Designing a minibinder for glycine cleavage system H protein

This site on glycine cleavage system H protein mixes acidic side chains with exposed valines and a tyrosine. A binder has to cover the nonpolar surface while giving nearby carboxylates partners to replace any water they lose. The structures and effects described here are a model's predictions, plausible but untested by experiment.

Target sequence: MKIDQNARYTKTHEWARKEDDVFVIGISDYAQSTLSDIVYVELPEVGDEIIGGDQFGVVESVKAAADVFSPLSGEVVAINEALEDAPEVVNSDAFGDGWLIKIKAGDETEWDTLLTPEDYQQVIETESE

Starting binder: SLIDDIRELFEEHAELLARILSEEAEVIASGKMSPKERKRFEKRMRAALKYMRRKLAEIIADHARRRNQ

The two are predicted to dock like this:
């Protein structure tokens, strides 16, 4: 089970990673493995304003449709348009090419409230037993 | 077996399609689906069918490779 050491996490299994002046957001490797094959991803539009903790999208797998919640508040500056044709990239590369959105954060202090990789490892271990 | 793999794929797709249809059922039954709701429904259905086609092709190809070895 992969955990990106440069990201921070939510308890609902989203990650955020700072890259230049934006934050890249996706679902964790644990989340994609639990969902199984992902068939559809519903994302916001560029320019949309999101609030940390609110749903910004949906990931639908053969097993279920799961709401995806933003770790941080900000404006959507990019969406991963490749996921329309190849949603399975979320399964194969959750922390890389499987990213979902990029936001320009309105309050970067929210980053400090997110789980570190070590804290997130503990969340995963508790849920998987 | 090839048949077991194909059957499992169809069972998974039936459940996925049923979920999509059940979530949209009231809107579909009313006949008053908005353009946005129709587009969303169509995108989800198209994605599910595309997944099925890809997985079926993979199952058939894997079976052909095993038979040729």

The binder meets the site with two helices. On the first, L16 rests against target V39 and E60, while R19 forms a salt bridge with target E60, hydrogen-bonds to the target backbone at S61, V62 and K63, and touches target A64.

On the second helix, binder R40, R44, R54 and K55 pair with target E42, E60, E88 and D37, respectively. Binder K43, R44 and A47 gather around target Y40, and binder K50 hydrogen-bonds to the backbone of target D85. Binder Y51 lies across target D37, V39 and V62, hydrogen-bonding to the aspartate.

The first variant, R19->F with R44->K and R54->K, is likely to be very detrimental to binding relative to the starting design. It cannot be placed reliably on the target, so its contacts are unknown. Both arginines that paired with target E60 are replaced, and a plausible reading is that neither phenylalanine nor lysine reproduces their broad hydrogen-bonding tips.

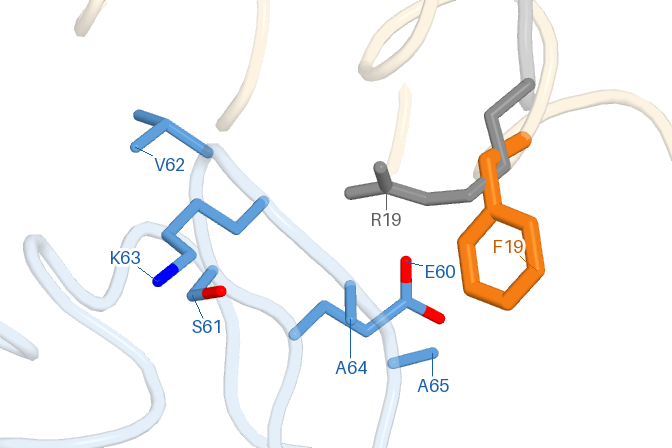
Binder R19->F, with the old side chain gray, the new one orange and target residues E60 through A65 blue. Dashes in these pictures mark polar contacts in a single prediction; some don't hold up in repeat predictions, and the text doesn't count them.

With R19->F and Y51->W on the binder, predicted binding is down against the running best. Binder W51 keeps the tyrosine's contacts. Binder F19 leans on target E60 and A65, but its ring offers no salt bridge or hydrogen bonds, which may explain the decline.

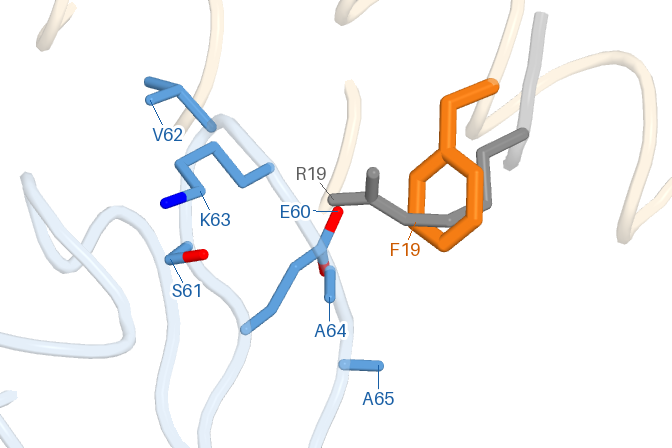
Binder R19->F beside target residues E60 through A65.

Applied to this binder, E11->R and E12->L are predicted to benefit binding. Neither first-helix glutamate had a steady target partner. Binder R11 still has none, L12 only grazes target V62, and binder R54 now also rests against target E88. Removing negative charge near an acidic target may be what helps. Both swaps enter the running best.

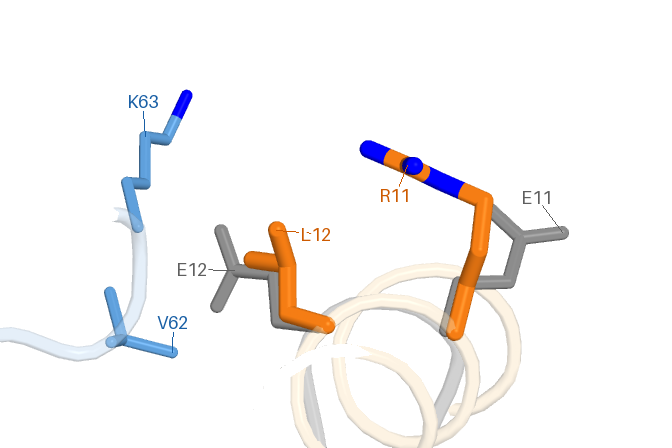
Binder E12->L and E11->R, with target V62 and K63.

If I3->R, Y51->R and A64->R are made, the binder is expected to bind far worse. Binder positions 3 and 64 stay out of contact. Binder R51 covers the same residues as the tyrosine and forms a salt bridge with target D37, but binder K55 loses its own. The arginine may merely displace an existing partner while putting charge over the valines.

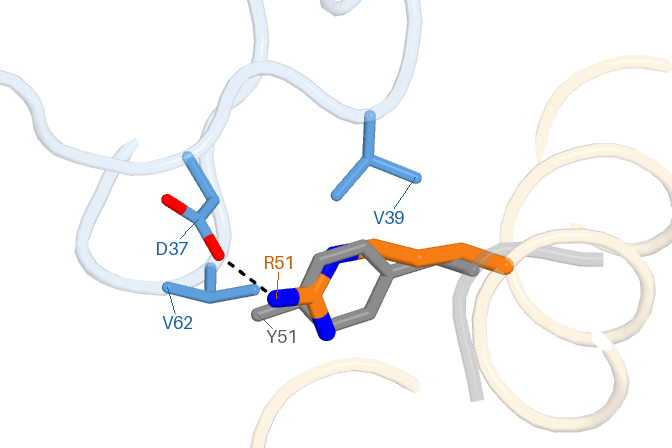
Binder Y51->R beside target D37, V39 and V62.

R19->K, K50->M and R54->F together are likely to harm binding greatly relative to the running best. No dependable bound arrangement emerges. Methionine and phenylalanine remove positive charges near target D85 and E88, and lysine probably cannot span target E60 and the neighboring backbone as arginine does.

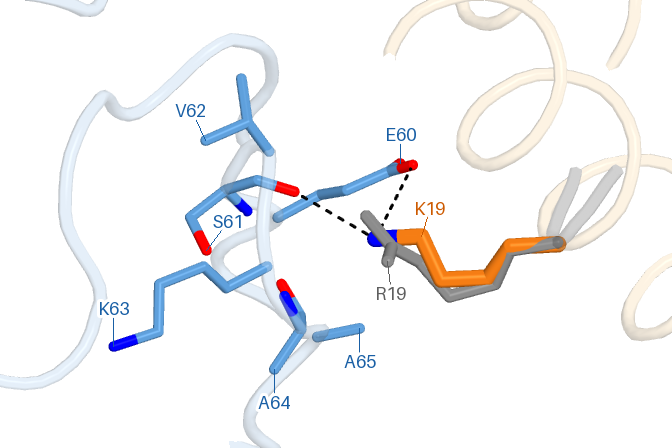
Binder R19->K beside target residues E60 through A65.

R38->Q and Y51->W on the binder send predicted binding up. Binder position 38 has no steady contact before or after, and W51 keeps the hydrogen bond to target D37 while covering target V39 and V62. The larger ring may cover this patch more fully, though the contacts do not show which swap helps. Both are carried forward.

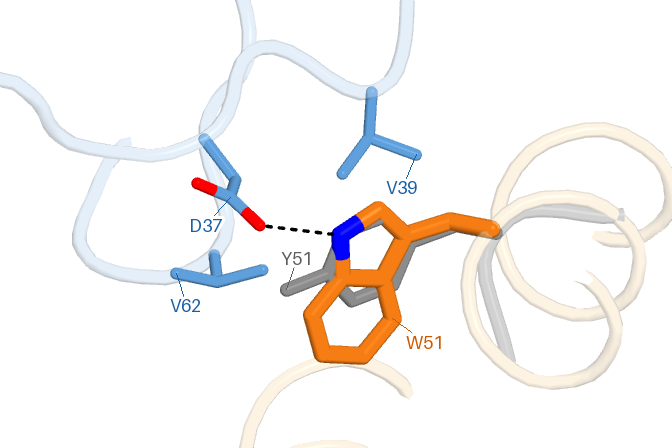
Binder Y51->W beside target D37, V39 and V62.

Applied to the running best, K50->A, W51->N and R54->N are predicted to be strongly detrimental. The shorter side chains at binder positions 50 and 54 let go of target D85 and E88. Binder N51 still hydrogen-bonds to target D37 and touches V39, but no longer reaches V62, and packing around target Y40 thins. The hydrogen bond apparently cannot make up for so much lost contact.

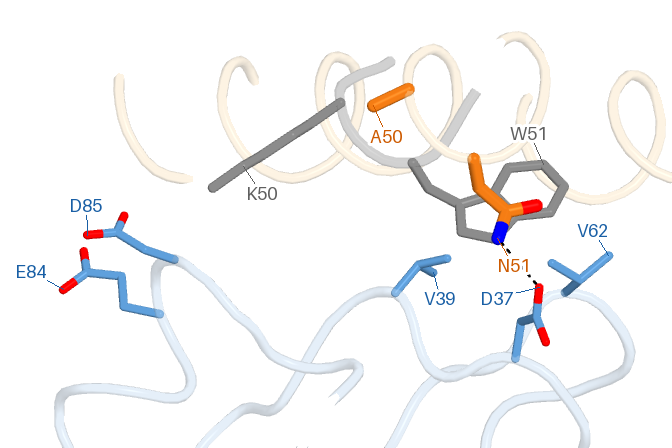
Binder W51->N and K50->A, with target D37, V39, V62, E84 and D85.

If R19->H, R44->H and W51->M are made, binding is expected to be much weaker. The variant has no trustworthy placement. Histidine is short and mostly neutral, so it probably serves target E60 poorly, while methionine cannot donate tryptophan's hydrogen bond to target D37.

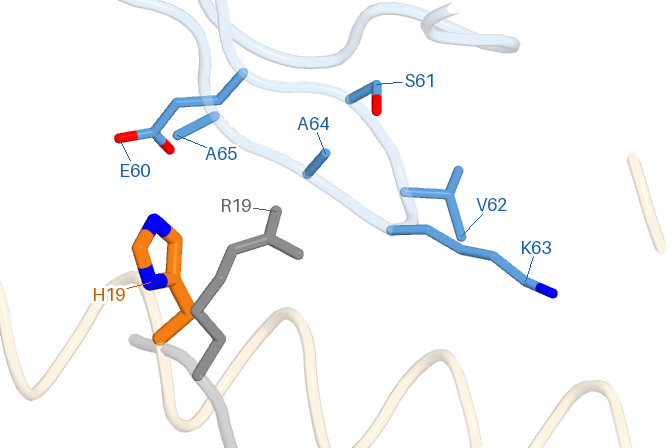
Binder R19->H beside target residues E60 through A65.

R54->K with I59->T is likely, relative to the running best, to be detrimental to binding. Binder K54 forms a salt bridge with target E88, where the arginine was resting, and position 59 remains out of contact. Elsewhere, binder R19 loses its bond to the target V62 backbone, K43 leaves target Y40, and binder E23 approaches the like-charged target E60. These shifts may outweigh the new pairing.

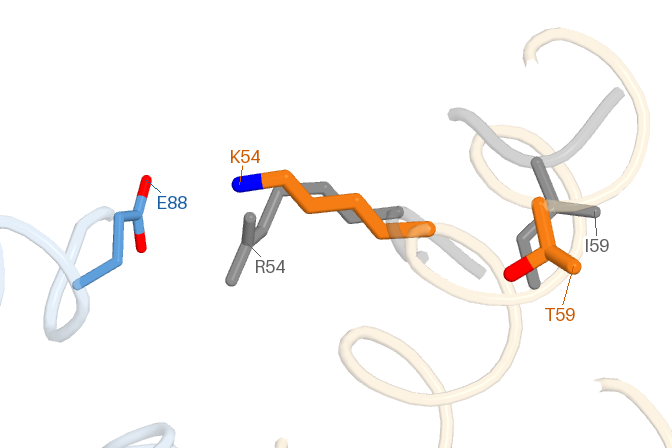
Binder R54->K and I59->T, with target E88.

With A48->L, W51->R and R54->Y on the binder, predicted binding falls sharply. Binder A48 had no steady target contact, while W51 covered the target's valines and R54 met target E88. The new complex is too uncertain to read, though losing the tryptophan and crowding the helix face are both possible causes.

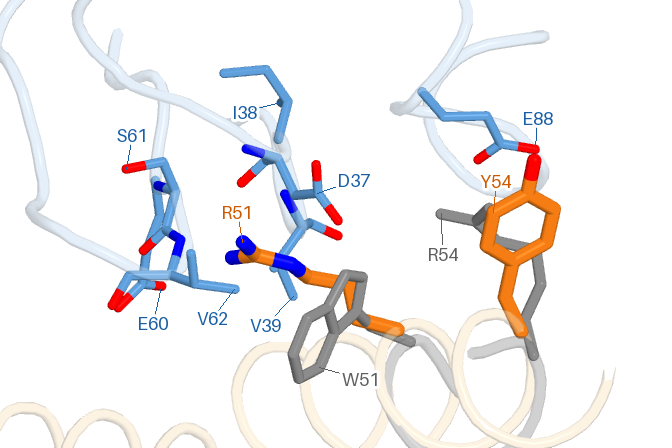
Binder W51->R and R54->Y, laid onto the earlier design's pose, with target D37, V39, E60, V62 and E88.

Applied to this binder, I6->L, E37->L and M45->K are predicted to improve binding. Position 6 lies in the first helix and the others in the second, and none steadily touches the target before or after. Binder R19 even loses its bond to the target V62 backbone, so contacts do not explain the gain. A more positive net charge or steadier helices might. All three swaps join the running best.

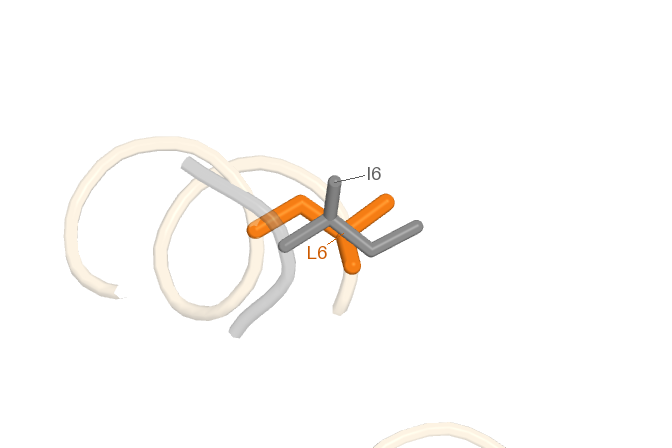
Binder I6->L, with no target residue near enough to draw.

If W51->R and N68->Q are made, the binder is expected to bind far worse. Binder position 68 stays off the interface. Once again, R51 pairs with target D37 while binder K55 loses that pairing. The repeat, with different accompanying swaps, strengthens the inference that this spot prefers an aromatic ring to another cation.

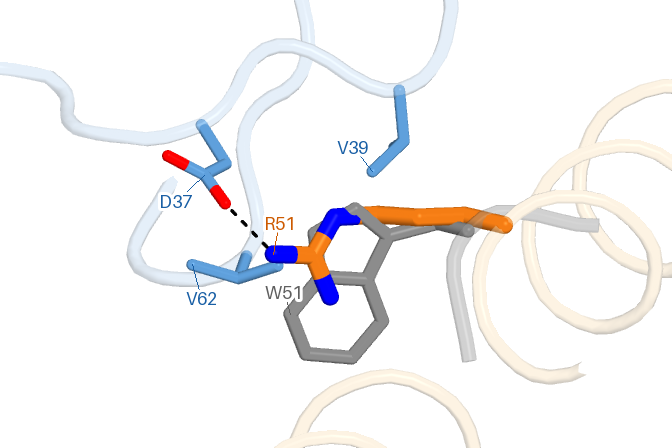
Binder W51->R beside target D37, V39 and V62.

K43->R with R44->A is likely to be highly detrimental to binding. In the running best, binder K43 forms a salt bridge with target E84, whereas R43 only brushes target Y40, V41 and E84. Binder A44 still touches target Y40 but cannot pair with E60, which now has binder E23 nearby. Trading attraction for repulsion plausibly accounts for the loss.

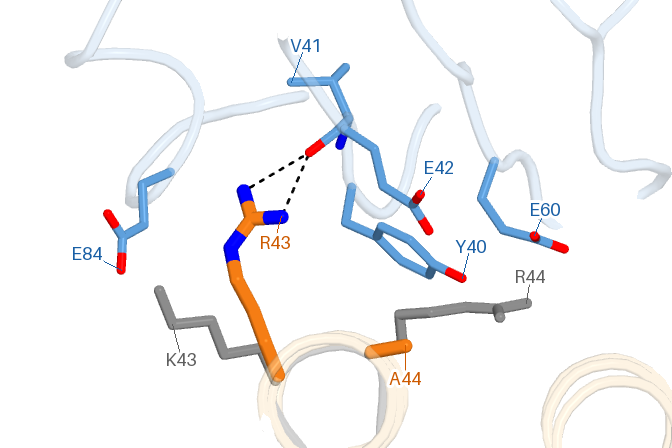
Binder K43->R and R44->A, with target Y40, V41, E42, E60 and E84.

K50->Y and W51->N on the binder take predicted binding far below the running best. Binder Y50 loses the hydrogen bond to the target D85 backbone, and N51 retains only target V39. Binder H13 and L16 now meet target V62, but apparently cannot compensate.

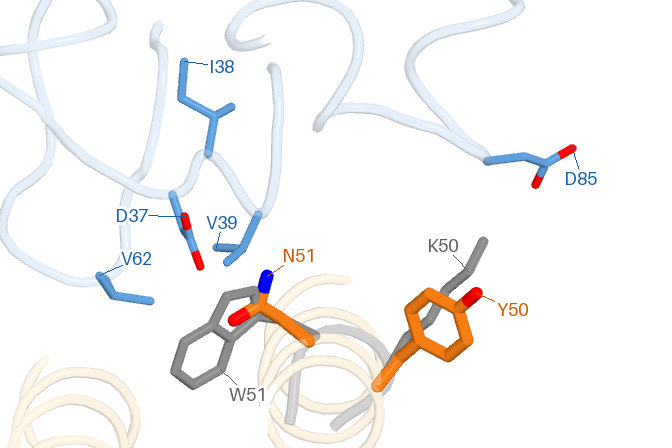
Binder W51->N and K50->Y, with target D37, V39, V62 and D85.

Applied together, R19->K, R44->V and W51->L are predicted to weaken binding severely. No reliable complex is obtained. Valine cannot pair with target E60, lysine offers fewer hydrogen bonds than arginine, and leucine offers target D37 none, so each swap could contribute.

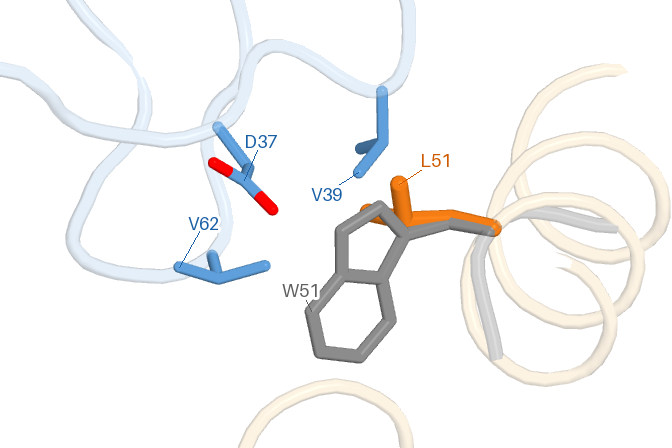
Binder W51->L, laid onto the earlier design's pose, with target D37, V39 and V62.

If R44->Y and K50->T are made, the binder is expected to bind much worse. Binder Y44 stays against target Y40 and hydrogen-bonds to E60, but no longer balances its charge, and binder E23 again comes close to that glutamate. Binder T50 loses target D85. The missing positive charges may matter more than the retained packing.

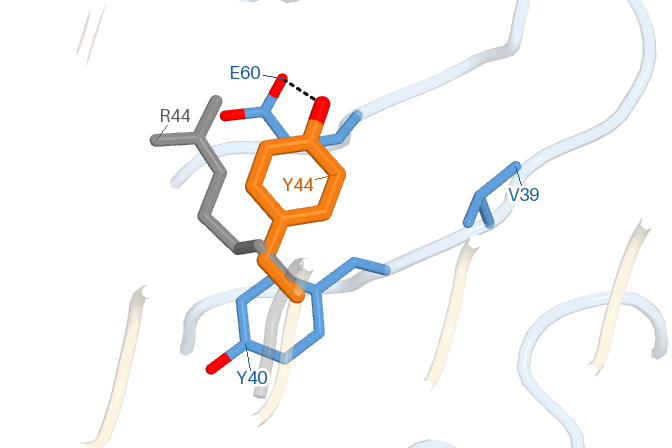
Binder R44->Y beside target V39, Y40 and E60.

K50->Y with W51->K is likely, relative to the running best, to be very harmful to binding. Binder Y50 again lacks the bond to target D85. Binder K51 lies along target D37 and V39 without a salt bridge or hydrogen bond, and misses V62. New contacts from binder L16 to target V62 and a salt bridge from R54 to target E88 seem insufficient to repair this.

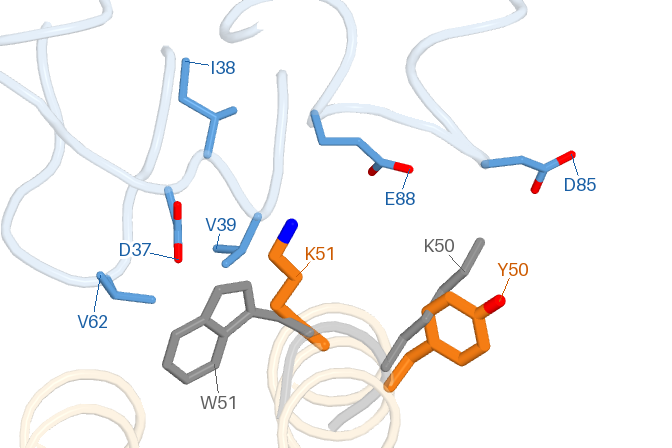
Binder W51->K and K50->Y, with target D37, V39, V62, D85 and E88.

With R40->N, K43->F and R44->H on the binder, predicted binding drops steeply. The salt bridges to target E42, E84 and E60 all disappear. Binder N40 only skims target E42, F43 rests on target E84, and H44 hydrogen-bonds to target Y40 and E42. Neutral contacts appear to be poor substitutes for charge pairs along this acidic stretch.

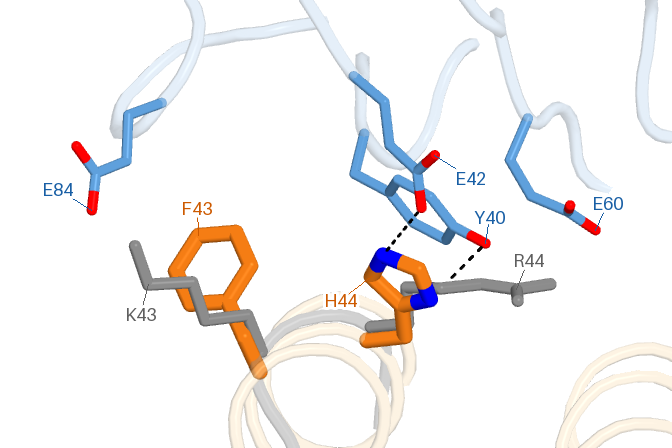
Binder R44->H and K43->F, with target Y40, E42, E60 and E84.

The overall best design carries I6->L, E11->R, E12->L, E37->L, R38->Q, M45->K and Y51->W. Its interface is modelled with confidence, and it is predicted to bind far better than the start.

Final binder: SLIDDLRELFRLHAELLARILSEEAEVIASGKMSPKLQKRFEKRKRAALKWMRRKLAEIIADHARRRNQ

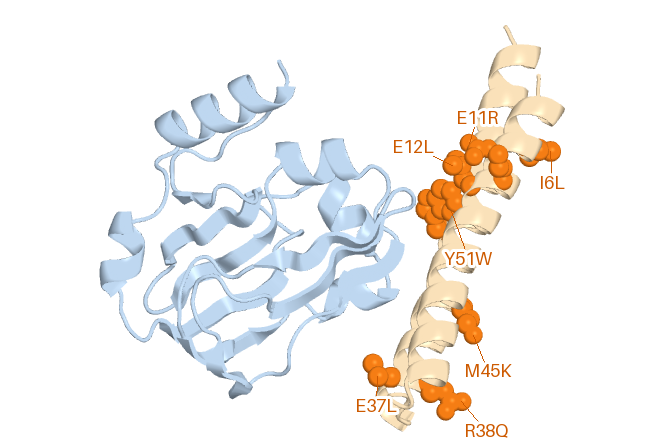
The whole final complex, with the target pale blue, the binder pale orange and side chains that differ from the start as orange spheres.

The predictions favor a binder that covers the target's nonpolar patch and surrounds it with long, positive side chains. Binder position 51 does best as an aromatic hydrogen-bond donor, tryptophan in the best design, spanning target D37, V39 and V62. Binder L16 and A47 add packing against target V39 and Y40. Arginines are favored at binder positions 19 and 44, where both pair with target E60 while one grips the adjacent backbone and the other lies on target Y40. Around them, binder K36, R40, K43 and K55 pair with target E45, E42, E84 and D37, binder K50 reaches the target D85 backbone, and R54 rests on target E88.

The predictions disfavor variants that put a small, aliphatic or charged residue at binder position 51, shorten or neutralize the interface cations, or bring a binder acid near target E60. Because the swaps come in groups, these preferences are inferred from recurring patterns. The favored variants leave the contacting arginines and lysines in place, and two of the three also remove acidic residues outside the main interface.